User: The target is a bacterial MerR family DNA-binding transcriptional regulator.

Target sequence: MGNDVTPLTLGNYLTVGEAAETLGVSRSTLRNWDKAGKLKPYRHPVNGYRLYSRNELETLLKVVQSTQ

Starting nanobody, numbered sequentially along the chain: QVQLQESGGGLVMTGGSLRLSCAVSGRTVSDLNMAWFRQAPGKEREFVSGMIDILDKAYSADSVKDRFTISRDKTKNTVYLQMNSLKPEDTAVYYCAAAPNVFDLLRGLSSGFSYWGQGTQVTVSS

Backbone model:
Amino acid sequence: MGNDVTPLTLGNYLTVGEAAETLGVSRSTLRNWDKAGKLKPYRHPVNGYRLYSRNELETLLKVVQSTQ
Amino acid sequence: QVQLQESGGGLVMTGGSLRLSCAVSGRTVSDLNMAWFRQAPGKEREFVSGMIDILDKAYSADSVKDRFTISRDKTKNTVYLQMNSLKPEDTAVYYCAAAPNVFDLLRGLSSGFSYWGQGTQVTVSS
Repeated sequence: MGNDVTPLTLGNYLTVGEAAETLGVSRSTLRNWDKAGKLKPYRHPVNGYRLYSRNELETLLKVVQSTQ
Repeated sequence: QVQLQESGGGLVMTGGSLRLSCAVSGRTVSDLNMAWFRQAPGKEREFVSGMIDILDKAYSADSVKDRFTISRDKTKNTVYLQMNSLKPEDTAVYYCAAAPNVFDLLRGLSSGFSYWGQGTQVTVSS
């Protein structure tokens, strides 16, 4: 949950669709990972939609790329 | 209840190899972000290698990156650490650990891991 007054700009956060595309998985997979606690999103404070930190996803992808 | 049990430690000569095993019970190994940590005498526990559950990807700390590889075997519900080109500075107690959330694994801090094994001693002699 983002209590941060920093705006939830599109530059800092991704929707579930954008995050799924970034990770190469389905939106259903991301929702299941959330339920299982494996990859937890933030929630938009007004509408409750899942938001994924761009920086956290980029960190994850850098680790994946570095293991090649 | 998740339980982790390491095995395979021992004495090995510089330049040698060793494979550690971590038997996982109480949950499927593929549902956990598994990692190896080590603690050398007089030092804090440090991250060695990790397996990112959701992407089935392994990575290692820079200090061991070209020498140590984490892997897993789903049929045996076991995680391994293959250690090659061992050096005296690799001497430590090695711990198997698990974190449910991938970002706790990526941070690499022992405080972010929920499950721990008892440790297995690795001693690398000259």

Advisor: None of these binders has been made or tested, so every structure and binding effect here is a prediction.

User: With Ile54Gly in the binder's CDR2 and Phe103Tyr in its CDR3, does it become less sticky toward the target?

Advisor: Yes, it is predicted to be less sticky. Glycine removes a hydrophobic side chain, and tyrosine adds a hydroxyl to an aromatic ring. Neither this candidate nor the starting design has a reliable pose, so contacts cannot explain the loss or apportion it. The starting design remains the parent sequence.

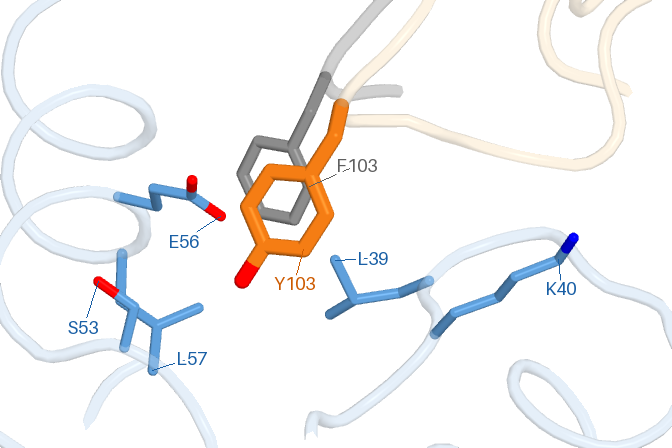
Phe103Tyr near target Leu39, Lys40, Glu56 and Leu57, with the old side chain gray, the new one orange and target residues blue. Dashes in these pictures mark polar contacts in a single prediction; the text follows the consensus of the predictions, so the two can differ.

User: How does Asn101Phe, in CDR3, stack up against the parent sequence?

Advisor: It falls behind in predicted binding. A small polar amide becomes a large nonpolar ring, but the binder's placement is still too uncertain to say why that hurts. Asn101 stays.

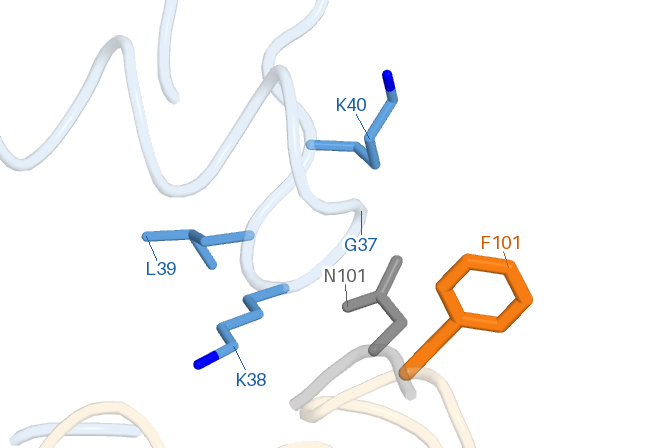
Asn101Phe with target Gly37, Lys38, Leu39 and Lys40.

User: Does Val102Tyr, next door, impair binding?

Advisor: Yes, modelled binding is impaired. Tyrosine needs much more room than valine, though without a trustworthy pose no particular contact can be blamed. The parent sequence is unchanged.

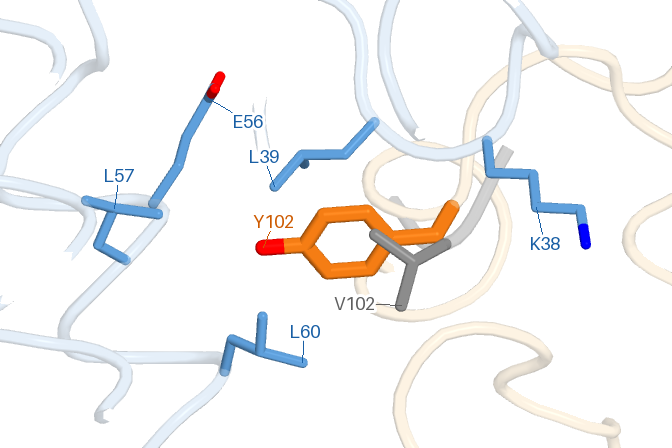
Val102Tyr with target Lys38, Leu39, Glu56, Leu57 and Leu60.

User: With Leu55Phe in CDR2, does the binder lose stickiness?

Advisor: No, it is predicted to become far stickier. With leucine there is no dependable pose, whereas Phe55 settles against the target's Trp33, Leu60 and Val64. These helical residues offer an aromatic and aliphatic surface, and a broad, flat ring probably covers it well enough to anchor the binder. This candidate becomes the parent sequence.

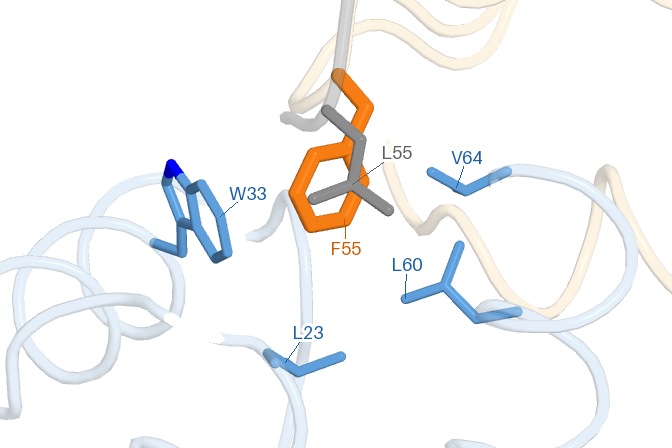
Leu55Phe with target Leu23, Trp33, Leu60 and Val64.

User: How does Phe103Lys compare with that new parent?

Advisor: Its computed binding is far behind. The binder's Phe103 lies against target Leu39, Glu56 and Leu60, and with lysine the pose becomes uncertain again. A flexible, charged side chain is likely a poor replacement for a ring nestled against leucines. Phe103 is retained.

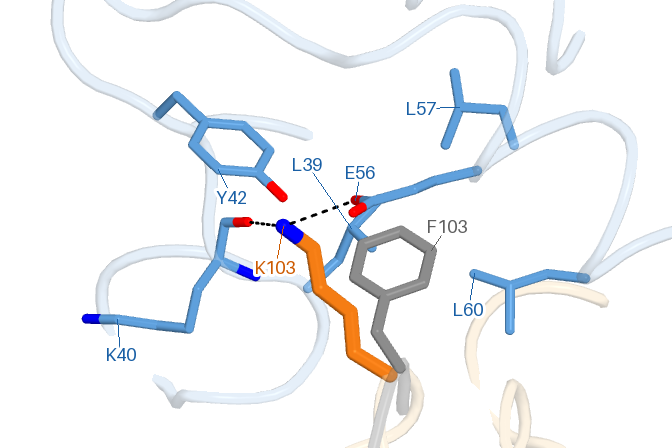
Phe103Lys with target Leu39, Lys40, Tyr42, Glu56, Leu57 and Leu60.

User: Does Pro100Ala, in CDR3, weaken binding?

Advisor: No, it improves predicted binding. Proline and alanine both only graze the target's Gly37 and Lys38, so the contacts do not account for the gain. Removing proline's backbone constraint may let CDR3 sit more comfortably beside this target loop. Ala100 joins Phe55 in the parent sequence.

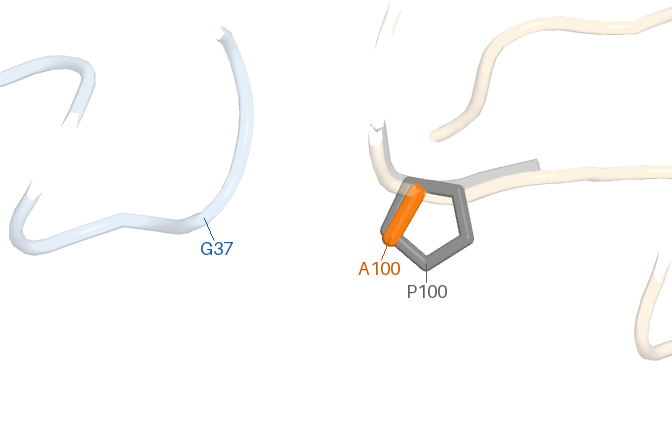
Pro100Ala with target Gly37.

User: Is the binder less sticky with Thr28Ser in CDR1 and Ala99Val in CDR3?

Advisor: No, it is expected to be stickier. Neither position makes lasting contact with the target, before or after. However, the binder's Asn101 gains a backbone-to-backbone hydrogen bond with target Gly37 and a hydrogen bond to the backbone of Lys40. That suggests an indirect effect on loop shape, which cannot be credited to either substitution alone. Both enter the parent sequence.

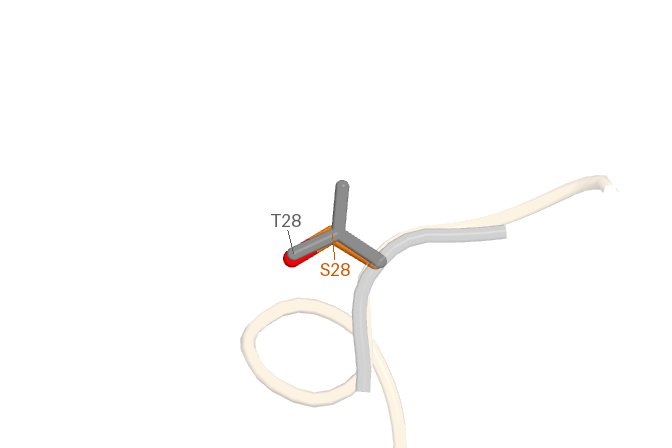
Thr28Ser, with no target residue close enough to be drawn.

User: Where does a candidate with Ile54Tyr and Asn101Asp stand against the parent sequence?

Advisor: Far behind it in predicted binding. The binder's Ile54 touches target Trp33, Lys38 and Leu39, while tyrosine keeps only Trp33. Asp101 still bonds to Gly37 through its backbone and rests on Lys40, but loses the hydrogen bond to the Lys40 backbone, perhaps because aspartate lacks asparagine's side-chain donor.

Elsewhere, binder Ile52 leaves target Leu60, binder Asp53 loses its salt bridge to Lys38, and binder Phe55 comes off Trp33. Either substitution could be responsible for the decline, and neither is kept.

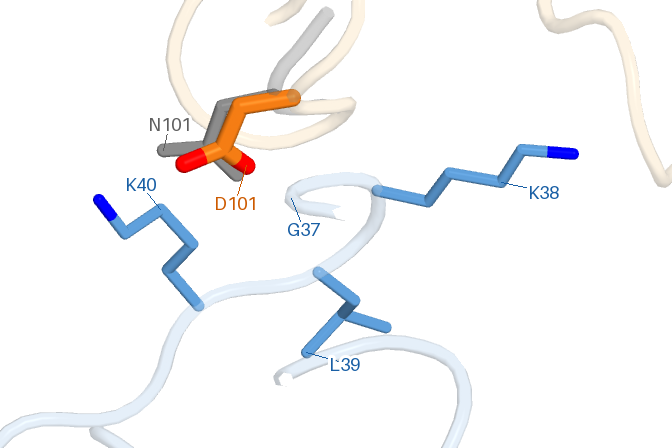
Asn101Asp with target Gly37, Lys38, Leu39 and Lys40.

User: Does Val102Trp impair binding?

Advisor: Yes, severely, according to the predictions. The binder's Val102 makes a backbone-to-backbone hydrogen bond with target Lys38 and sits against Leu39. Tryptophan preserves both and also reaches Trp33, Lys38 and Leu60, while the backbone of binder Asp31 gains a hydrogen bond to Lys38.

But binder Ile52 loses Leu60, Ile54 loses Lys38, and Asn101 loses its bond to the Lys40 backbone. The large ring seems to crowd out its neighbors. Tyrosine also fared worse here, consistent with limited room, and Val102 stays.

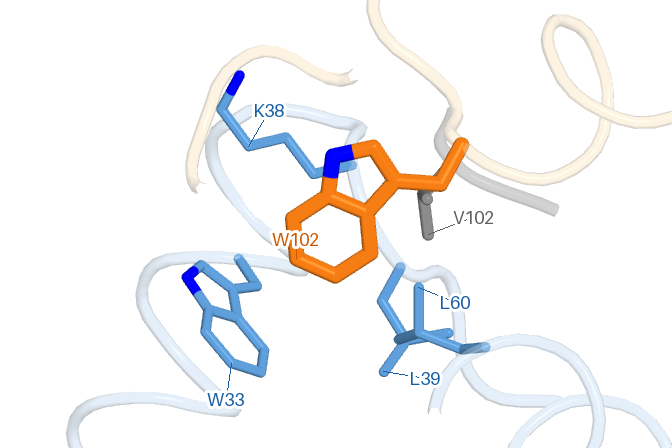
Val102Trp with target Trp33, Lys38, Leu39 and Leu60.

User: Does Leu106His, further along CDR3, make the binder less sticky?

Advisor: Yes, much less sticky in the model. The binder's Leu106 fits against Thr59, Leu60 and Val63 on a target helix, whereas histidine holds no stable contact. Its polar ring probably suits this largely nonpolar face poorly. New contacts from binder Val102 to target Leu60 and from binder Phe103 to target Lys40 do not compensate, so leucine remains.

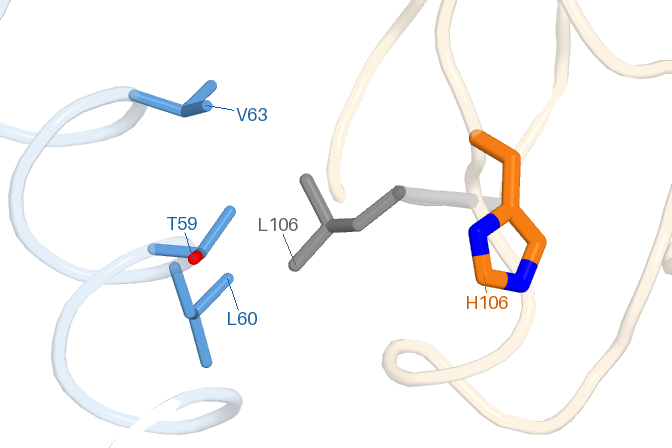
Leu106His with target Thr59, Leu60 and Val63.

User: How does Phe103Tyr on its own measure up to the parent sequence?

Advisor: It trails in predicted binding. In this parent, Phe103 contacts target Leu39, Glu56 and Leu57, and tyrosine gives up Leu57. Binder Asn101 also loses its hydrogen bonds to Gly37 and Lys40, along with its packing against Lys40. Accommodating the hydroxyl may nudge CDR3 away from the target loop. Phenylalanine is kept.

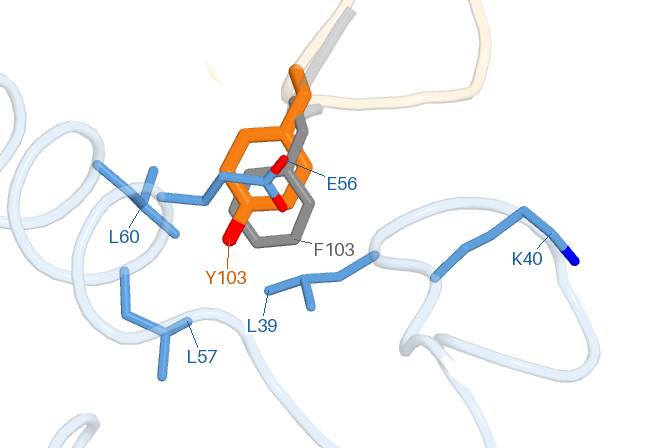
Phe103Tyr with target Leu39, Lys40, Glu56, Leu57 and Leu60.

User: Does Phe103Lys harm binding in the current parent sequence?

Advisor: Yes, computed binding is badly impaired. Lysine keeps target Leu39, forms a salt bridge with Glu56 and hydrogen-bonds to the Lys40 backbone, but it loses Leu57 and the binder shifts. Binder Ser30 now bonds to Lys38 through its backbone, and Asp53 meets Trp33 and Lys38. Meanwhile, binder Ile52 leaves Leu60 and Val63, and Ile54 leaves Trp33.

The charge pairing apparently cannot replace the nonpolar fit of phenylalanine, which stays.

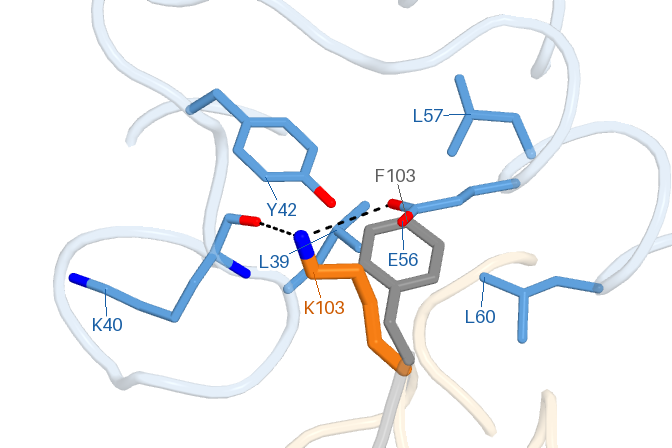
Phe103Lys with target Leu39, Lys40, Tyr42, Glu56, Leu57 and Leu60.

User: With Asp31Pro in CDR1, is the binder less sticky?

Advisor: No, it is predicted to be about equally sticky. Either residue merely brushes target Lys38, so the aspartate's charge seems to contribute little at this edge of the interface. Binder Ile52 loses contact with target Leu60, without an evident cost. The parent sequence keeps Asp31.

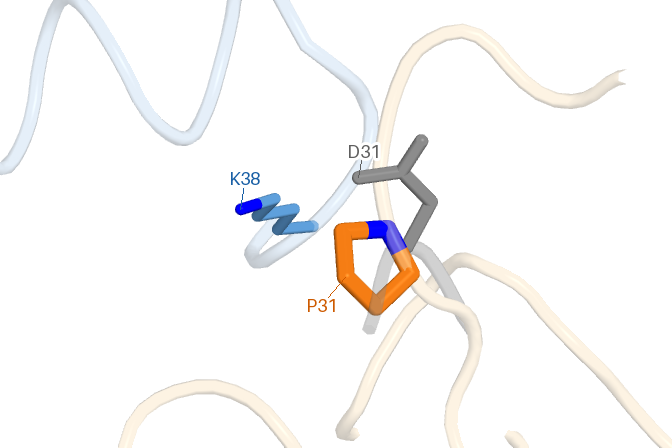
Asp31Pro with target Lys38.

User: How does Tyr59Ser, in CDR2, fare against the parent sequence?

Advisor: It lands far behind in modelled binding. The binder's Tyr59 leans on target Val63, which serine can hardly reach. Losing the ring probably uncovers that nonpolar side chain, and might also remove support for the binder's own loops. Tyr59 stays.

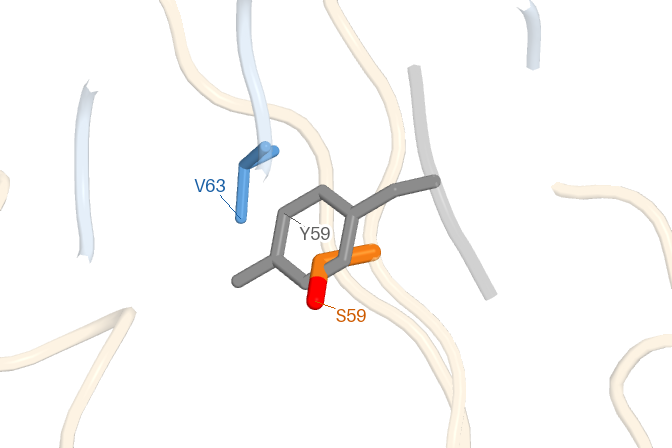
Tyr59Ser with target Val63.

User: Do Lys57Thr in CDR2 and Phe103Tyr together impair binding?

Advisor: Yes, predicted binding is impaired. The binder's long Lys57 lies along target Val64 and hydrogen-bonds to the backbone of Ser66, while the shorter threonine touches Thr67 instead. Tyr103 keeps target Leu39 and Glu56 but drops Leu57, and binder Asn101 again loses its hold on Gly37 and Lys40. Binder Phe55 picks up target Leu23.

Phe103Tyr alone causes the same CDR3 losses and also does worse, so the effect of Lys57Thr is unclear. Neither substitution is carried forward.

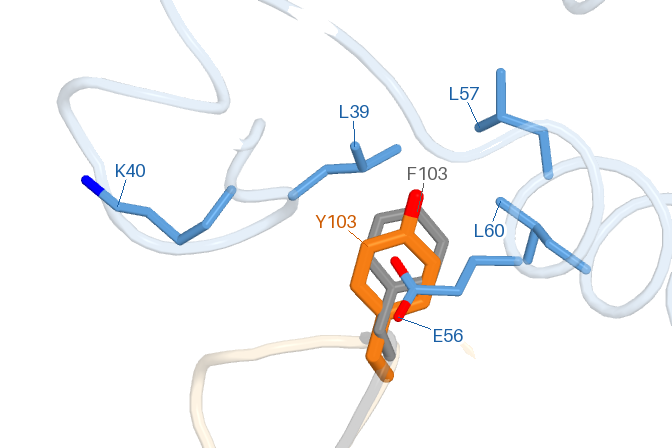
Phe103Tyr with target Leu39, Lys40, Glu56, Leu57 and Leu60.

User: Does Asn101Trp leave the binder less sticky?

Advisor: Yes, it is expected to be far less sticky. Tryptophan trades asparagine's hydrogen bonds to target Gly37 and Lys40, and its packing on Lys40, for contact with Tyr42. Binder Val102 loses its backbone bond to Lys38 and its contact with Leu39, and binder Phe103 loses target Leu57. A new bond from the backbone of binder Ser30 to Lys38 does not make up for this.

With phenylalanine and the aspartate-containing candidate also doing worse, this position appears to suit a small, neutral hydrogen-bonding residue. Asn101 stays.

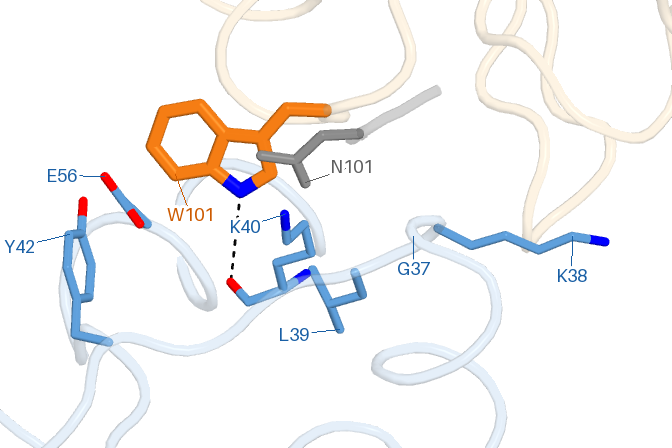
Asn101Trp with target Gly37, Lys38, Leu39, Lys40, Tyr42 and Glu56.

User: Which design is best overall?

Advisor: The one carrying Thr28Ser, Leu55Phe, Ala99Val and Pro100Ala. It is predicted to bind far better than the starting design, with a confidently modelled interface.

Its sequence is: QVQLQESGGGLVMTGGSLRLSCAVSGRSVSDLNMAWFRQAPGKEREFVSGMIDIFDKAYSADSVKDRFTISRDKTKNTVYLQMNSLKPEDTAVYYCAAVANVFDLLRGLSSGFSYWGQGTQVTVSS

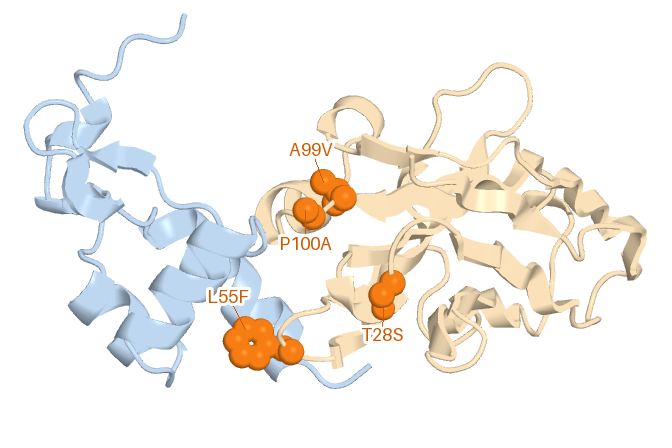
The whole final complex, with the target pale blue, the binder pale orange and side chains that differ from the start as orange spheres.

User: What does this target want from a binder?

Advisor: The predictions favor nonpolar cover for its helices, combined with hydrogen bonds to the backbone of its Gly37 to Lys40 loop.

In CDR2, that means an aromatic Phe55 against target Trp33, Leu60 and Val64, and a large side chain such as Tyr59 against Val63. Binder Ile52 and Ile54 extend the nonpolar surface, while Lys57 reaches target Val64 and Ser66.

In CDR3, they favor a small amide at Asn101 and a compact Val102 along the target loop. Phe103 supplies a nonpolar ring against target Leu39 and Leu57, and Leu106 an aliphatic side chain against Thr59, Leu60 and Val63. Alanine is preferred over proline at binder position 100. Salt bridges from binder Asp53 to target Lys38 and from binder Arg107 to target Glu56 complete the interface, though neither residue is varied here.

The changes to avoid in the binder are bulky rings at 101 or 102, a hydroxyl or positive charge at 103, histidine at 106 and shrinking Tyr59 to serine. A new contact is a poor trade in these predictions when it displaces the packing and backbone bonds around it.